# Designing a nanobody against ClpS

The starting design is a nanobody modelled against two helices and an adjoining loop of ClpS, the bacterial ATP-dependent Clp protease adaptor. Every structure and binding outcome here is computed, not measured. Residues are numbered sequentially along each chain, not by an antibody scheme.

Target sequence: MPEAPDVQKIERPTESPSRETEESLDEPWHVILYNDEIHTFDEVIGQLIKATGCSRGRAEDLAWTVHTKGKAEVFSGTFEECLRVEGVLAEIGLVTEIRG

Starting nanobody: EVQLVESGGGLVQPGGSLRLSCAASGFTFGSYLMSWVRQAPGKGLEWVATISYSSSHIYYVDSVKGRFTISRDNAKKSLYLQMNSLRAEDTAVYYCARDLLFGSIPYGDYYPAHRGQGTLVTVSS

In the binder's CDR1, L33 rests on target F41 and D42. Framework W47 joins CDR2's T50 and Y59 around target W64, while Y53 and H57 hydrogen-bond to acidic target residues. From CDR3, L100 and F102 pack against hydrophobic side chains, and the loop's backbone pairs with that of target D36, H39 and F41. This design is the first running best.

## L33Y

Problem: Binder L33 lies against target F41 and D42, with a backbone hydrogen bond to D42. How does tyrosine compare?

Solution: It ranks far worse, and the model cannot place the nanobody reliably. The larger ring probably crowds this site.

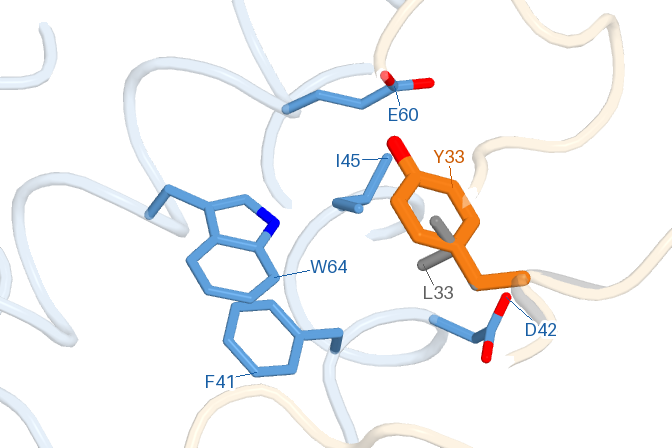
L33Y laid onto the earlier pose near target F41 and D42, with the old side chain gray, the new one orange and target residues blue. Each close-up shows one of several predicted models, with close polar atoms joined by dashes; the text goes by what most predictions agree on, which may be fewer bonds.

## L33K

Problem: What if lysine replaces the same leucine beside target F41 and D42?

Solution: The change is predicted to be very harmful, leaving no dependable binding mode. Although D42 is acidic, burying a charge beside F41 may cost more than a salt bridge could repay. L33 stays.

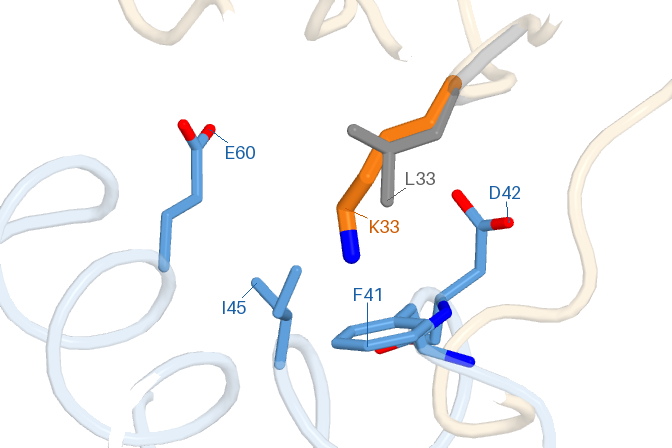
L33K laid onto the earlier pose near target F41, D42 and I45.

## H57E

Problem: Binder H57 hydrogen-bonds to target E60, D61 and the backbone of G57. What does glutamate do here?

Solution: The design is less likely to bind, by the model, and its placement becomes uncertain. Repulsion from the two acidic target residues is a plausible cause, and H57 is kept.

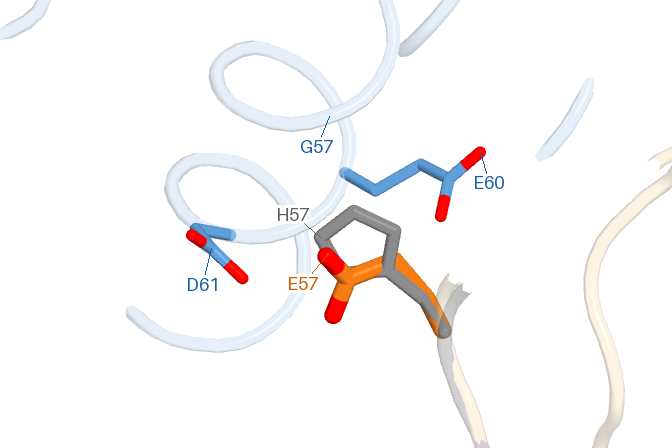
H57E laid onto the earlier pose near target G57, E60 and D61.

## Y59K + F102K

Problem: Binder Y59 leans on target W64, while F102 nestles among target N35, F41, V44, A63, V66 and H67. How do two lysines fare?

Solution: They rank far worse, with no convincing complex. Both put charge against largely nonpolar surfaces, which probably suits neither, though their effects cannot be separated.

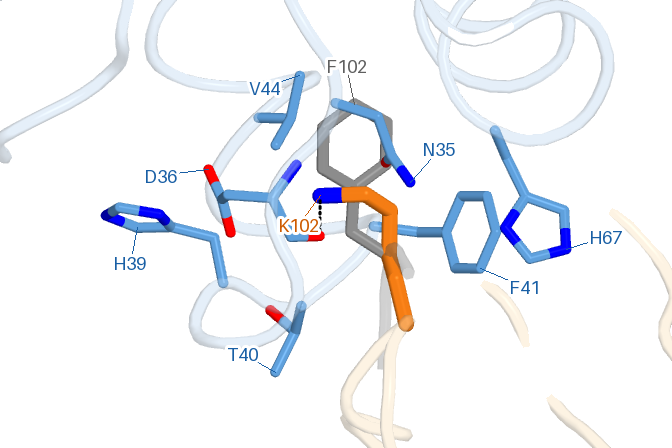
F102K with target N35, F41, V44 and H67.

## L33V + F102I

Problem: Binder L33 touches target F41 and D42, and F102 occupies the pocket around target V44 and V66. What follows when both shrink but remain hydrophobic?

Solution: The pair ranks worse and is dropped. V33 touches D42 but loses F41 and the hydrogen bond. I102 keeps most pocket contacts, trading N35 for H39. Looser packing at F41 may contribute, but neither change is tested alone here.

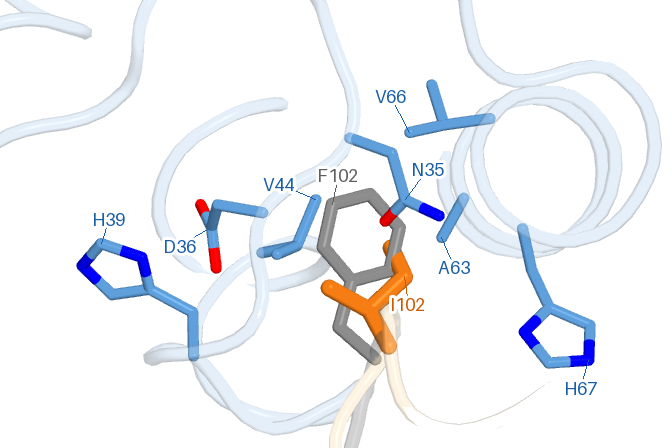
F102I with target H39, V44, A63 and V66.

## L33V + S52F

Problem: Binder L33 packs against target F41 and D42, whereas S52 only grazes target E60. What do valine and phenylalanine do together?

Solution: This design ranks better and becomes the running best, carrying both changes forward. V33 retains leucine's contacts, and F52 spreads across target F41, I45, E60 and W64. Binder Y53 adds packing on D42 and I45, and S56 gains a hydrogen bond to E60 as H57 loses one to D61. The ring probably covers an unused hydrophobic patch, though the credit belongs to the pair.

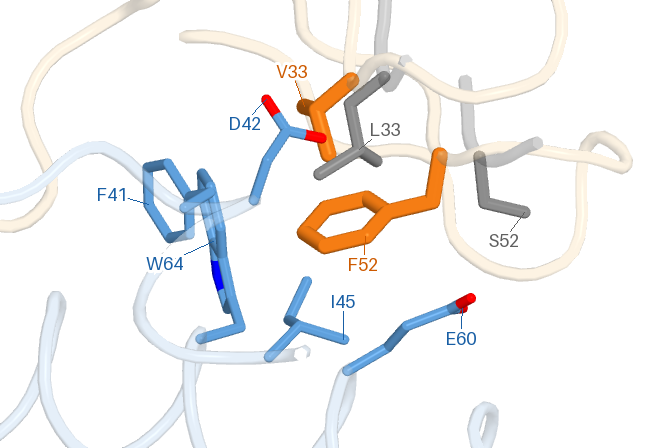
L33V + S52F with target F41, D42, I45, E60 and W64.

## Y32H + I105V

Problem: Binder Y32 just brushes target D42, and I105 has no lasting target contact. What is the effect of changing both?

Solution: The model makes binding far less likely. The new residues are similarly peripheral, but binder V33 loses target F41 while H57 regains its bond to D61. These small shifts do not explain so large a drop.

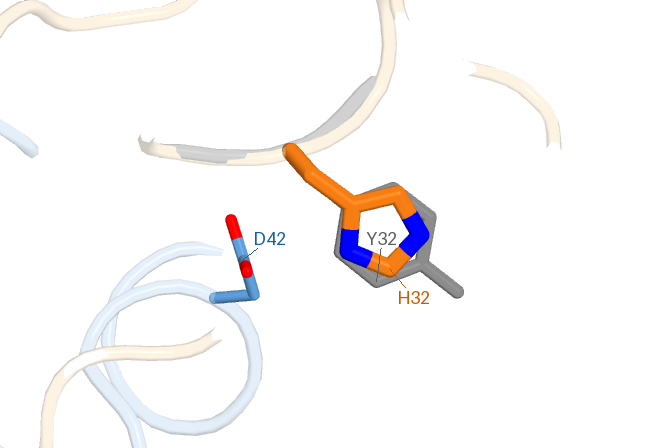
Y32H beside target D42.

## L100I

Problem: Binder L100 rests on target F41. How does its isomer compare?

Solution: Isoleucine ranks far worse. It makes a backbone hydrogen bond with F41 but lacks the packing, and binder F102 loses target A63. Branching nearer the backbone may disturb how CDR3 sits.

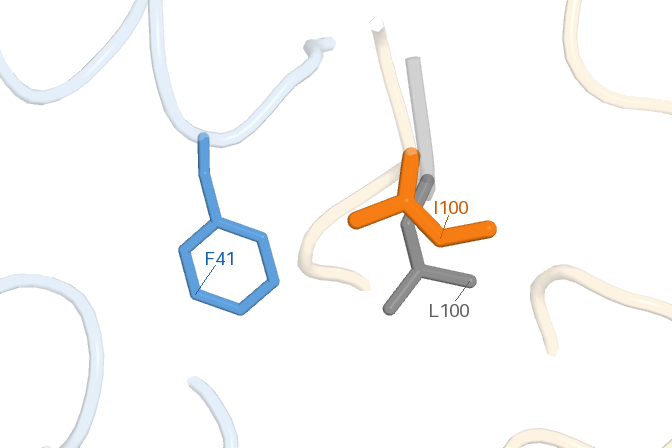
L100I beside target F41.

## Y53S

Problem: Binder Y53 hydrogen-bonds to target D42 and lies across D42, I45, R56 and E60. What happens with serine?

Solution: Serine is predicted to be harmful. Binder S53 and S54 form hydrogen bonds to target E60, but S56 loses its own and T50 parts from target W64. The new bonds apparently cannot replace the ring's broad coverage.

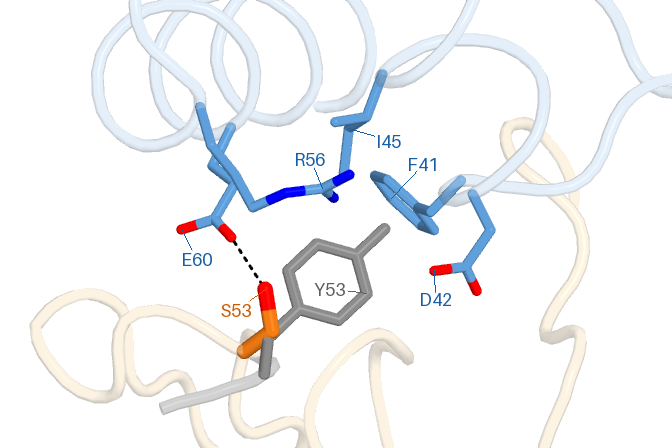
Y53S with target D42, I45, R56 and E60.

## L101N + G103L

Problem: Binder L101 skims target E37 through F41, and G103 pairs backbone to backbone with target D36. How does the design respond to asparagine and leucine?

Solution: It ranks far worse, and no reliable pose emerges. The loop may need glycine's flexibility to reach D36, although L101N could also be responsible.

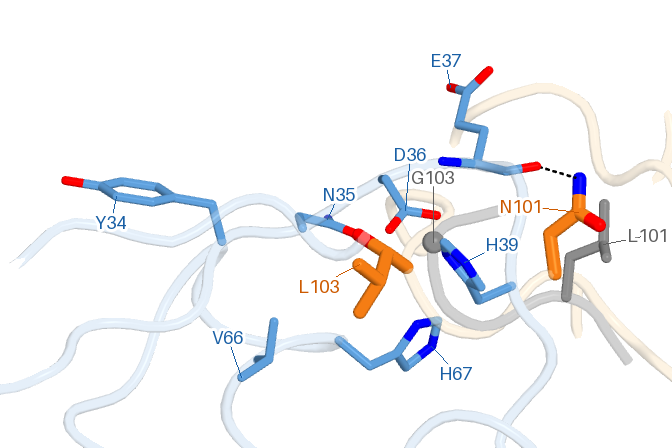
L101N + G103L with target D36, E37 and H39.

## G103Q + S104L

Problem: Binder G103 bonds to the backbone of target D36, and S104 lightly touches target H67. What do longer side chains bring?

Solution: Together they are predicted to be very harmful. Q103 meets target E37 and L104 meets H67, but the D36 bond disappears. Binder V33 and D99 also lose target F41 and T40, respectively. The added packing seems a poor exchange for the original fit.

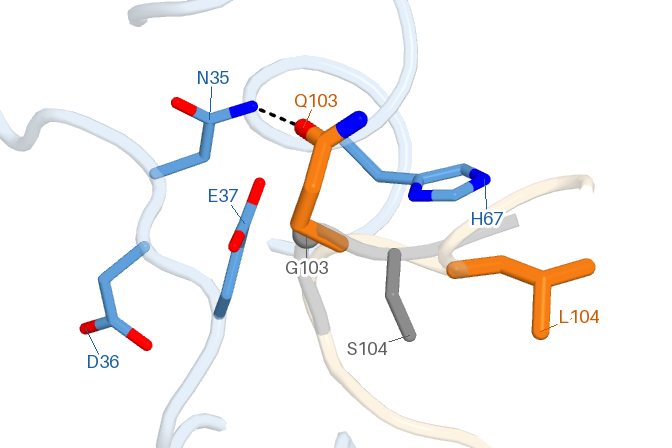
G103Q + S104L with target D36, E37 and H67.

## Y32N + F52N

Problem: Binder Y32 hardly reaches target D42, while F52 covers target F41, I45, E60 and W64. What if both become asparagine?

Solution: Binding is far less likely, by the model, which finds no trustworthy arrangement. A small amide probably cannot cover the hydrophobic patch, and losing Y32 may matter too.

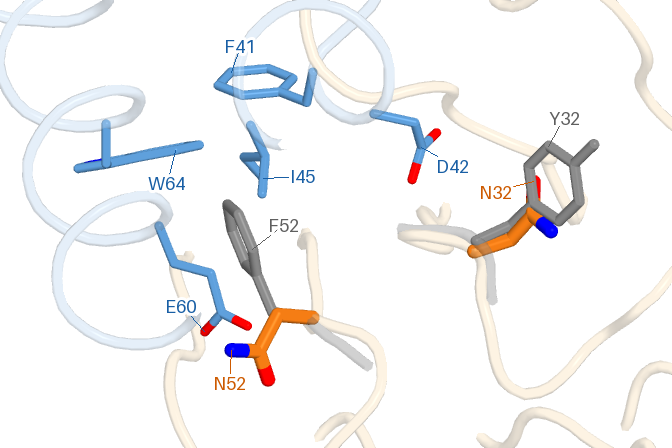
Y32N + F52N laid onto the earlier pose near target F41, D42, I45 and W64.

## F52H + F102R

Problem: Binder F52 sits on the target patch around I45 and W64, and F102 in the pocket around V44 and V66. How do histidine and arginine compare?

Solution: The design ranks far worse and cannot be positioned with confidence. A more polar ring and a buried charge are both plausible mismatches for these hydrophobic sites.

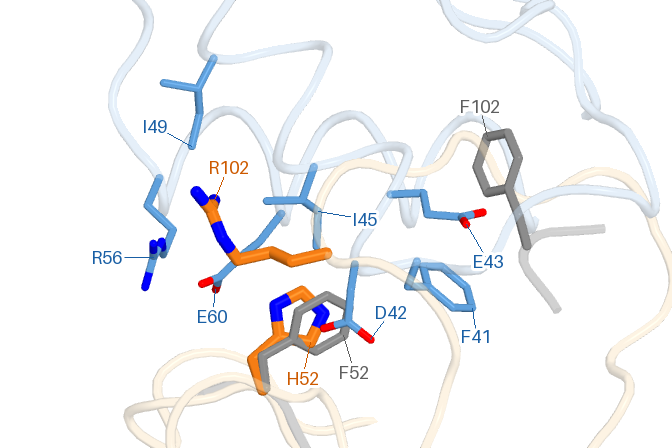
F52H + F102R laid onto the earlier pose near target F41, I45 and E60.

## Y32H

Problem: Binder Y32 makes only glancing contact with target D42. What does histidine do on its own?

Solution: It is predicted to be very harmful, even without I105V. H32 still grazes D42 and binder H57 gains a bond to target D61, but V33 loses target F41 and T50 loses W64. Tyrosine may support the neighboring loops, something its target contacts alone would not reveal.

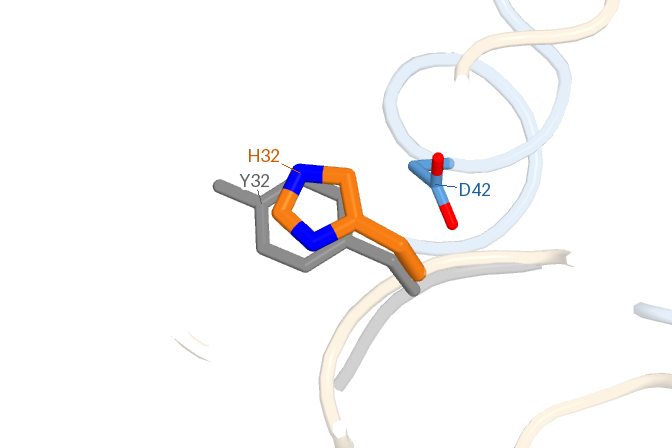
Y32H next to target D42.

## V33Y + T50M

Problem: Binder V33 contacts target F41 and D42, and T50 contacts target W64. What comes of enlarging both?

Solution: The result ranks far worse, without a credible binding pose. Crowding is a likely reason, consistent with L33Y, while methionine's share is unknown.

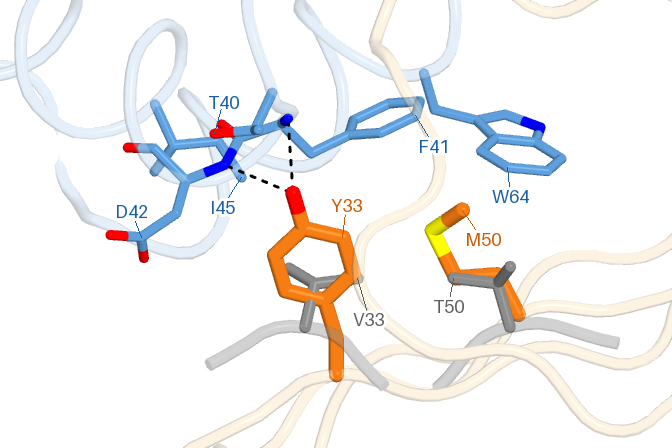
V33Y + T50M with target F41, D42 and W64.

## F102I

Problem: Binder F102 touches target N35, F41, V44, A63, V66 and H67, with backbone hydrogen bonds to H39 and H67. How does isoleucine fare alongside V33 and F52?

Solution: The change is predicted to be helpful and joins the running best. I102 exchanges N35 for D36 and keeps the other contacts and both bonds. Binder L101 now packs against target T40, and H57 bonds to D61 again. A more compact side chain may let CDR3 settle better. L33V + F102I ranked worse with serine at binder position 52, so that pair's value appears to depend on its surroundings.

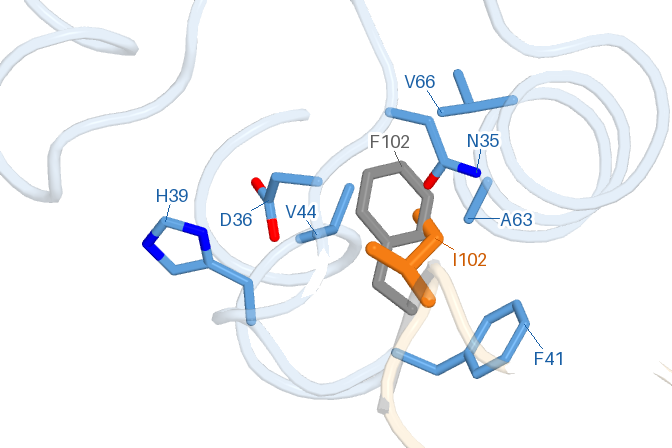
F102I with target D36, F41, V44, A63 and V66.

## V33G + S104Y

Problem: Binder V33 lies on target F41 and D42, while S104 scarcely meets target H67. What if the first loses its side chain and the second gains a ring?

Solution: The design is far less likely to bind, by the model, and has no well-defined placement. Glycine may leave a gap at F41, or tyrosine may crowd CDR3. Neither change is kept.

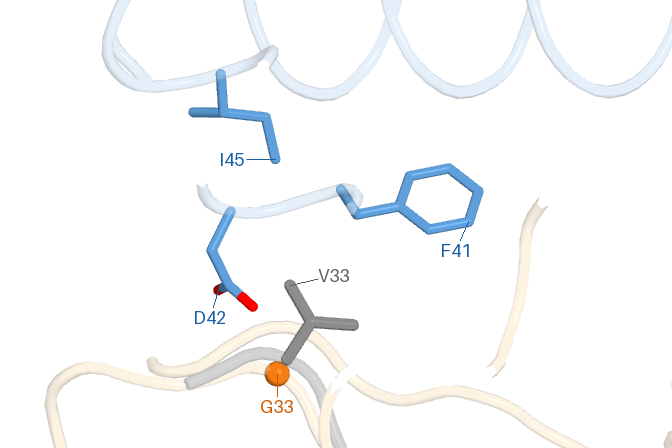
V33G laid onto the earlier pose near target F41, D42 and I45.

## The final design

The overall best carries L33V + S52F + F102I. It ranks far better than the start, although its predicted interface is only moderately confident.

Final nanobody: EVQLVESGGGLVQPGGSLRLSCAASGFTFGSYVMSWVRQAPGKGLEWVATIFYSSSHIYYVDSVKGRFTISRDNAKKSLYLQMNSLRAEDTAVYYCARDLLIGSIPYGDYYPAHRGQGTLVTVSS

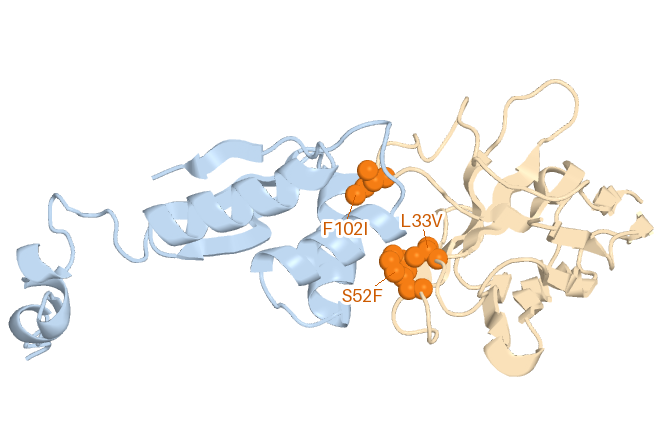
The final complex, with the target pale blue, the binder pale orange and the side chains of L33V + S52F + F102I as orange spheres.

## What ClpS wants from a binder

The predictions favor closely fitted hydrophobic side chains around target F41. On the binder, that means phenylalanine at 52 over target I45 and W64, paired with compact valine at 33, plus leucine at 100 and isoleucine at 102 in the pocket lined by target V44, A63 and V66.

Around this core, they favor keeping binder Y53 and H57 as hydrogen-bond partners for target D42, E60 and D61, with binder W47, T50 and Y59 against target W64. Binder G103 appears to suit backbone pairing with the target loop, and Y32 matters despite its faint contact.

The predictions argue against charged or polar replacements in the hydrophobic core, an acid at binder position 57, a bulky ring at 33 and larger side chains along 103 and 104. Even conservative changes need checking in context: isoleucine is predicted to be helpful at 102 in the final design but very harmful at 100.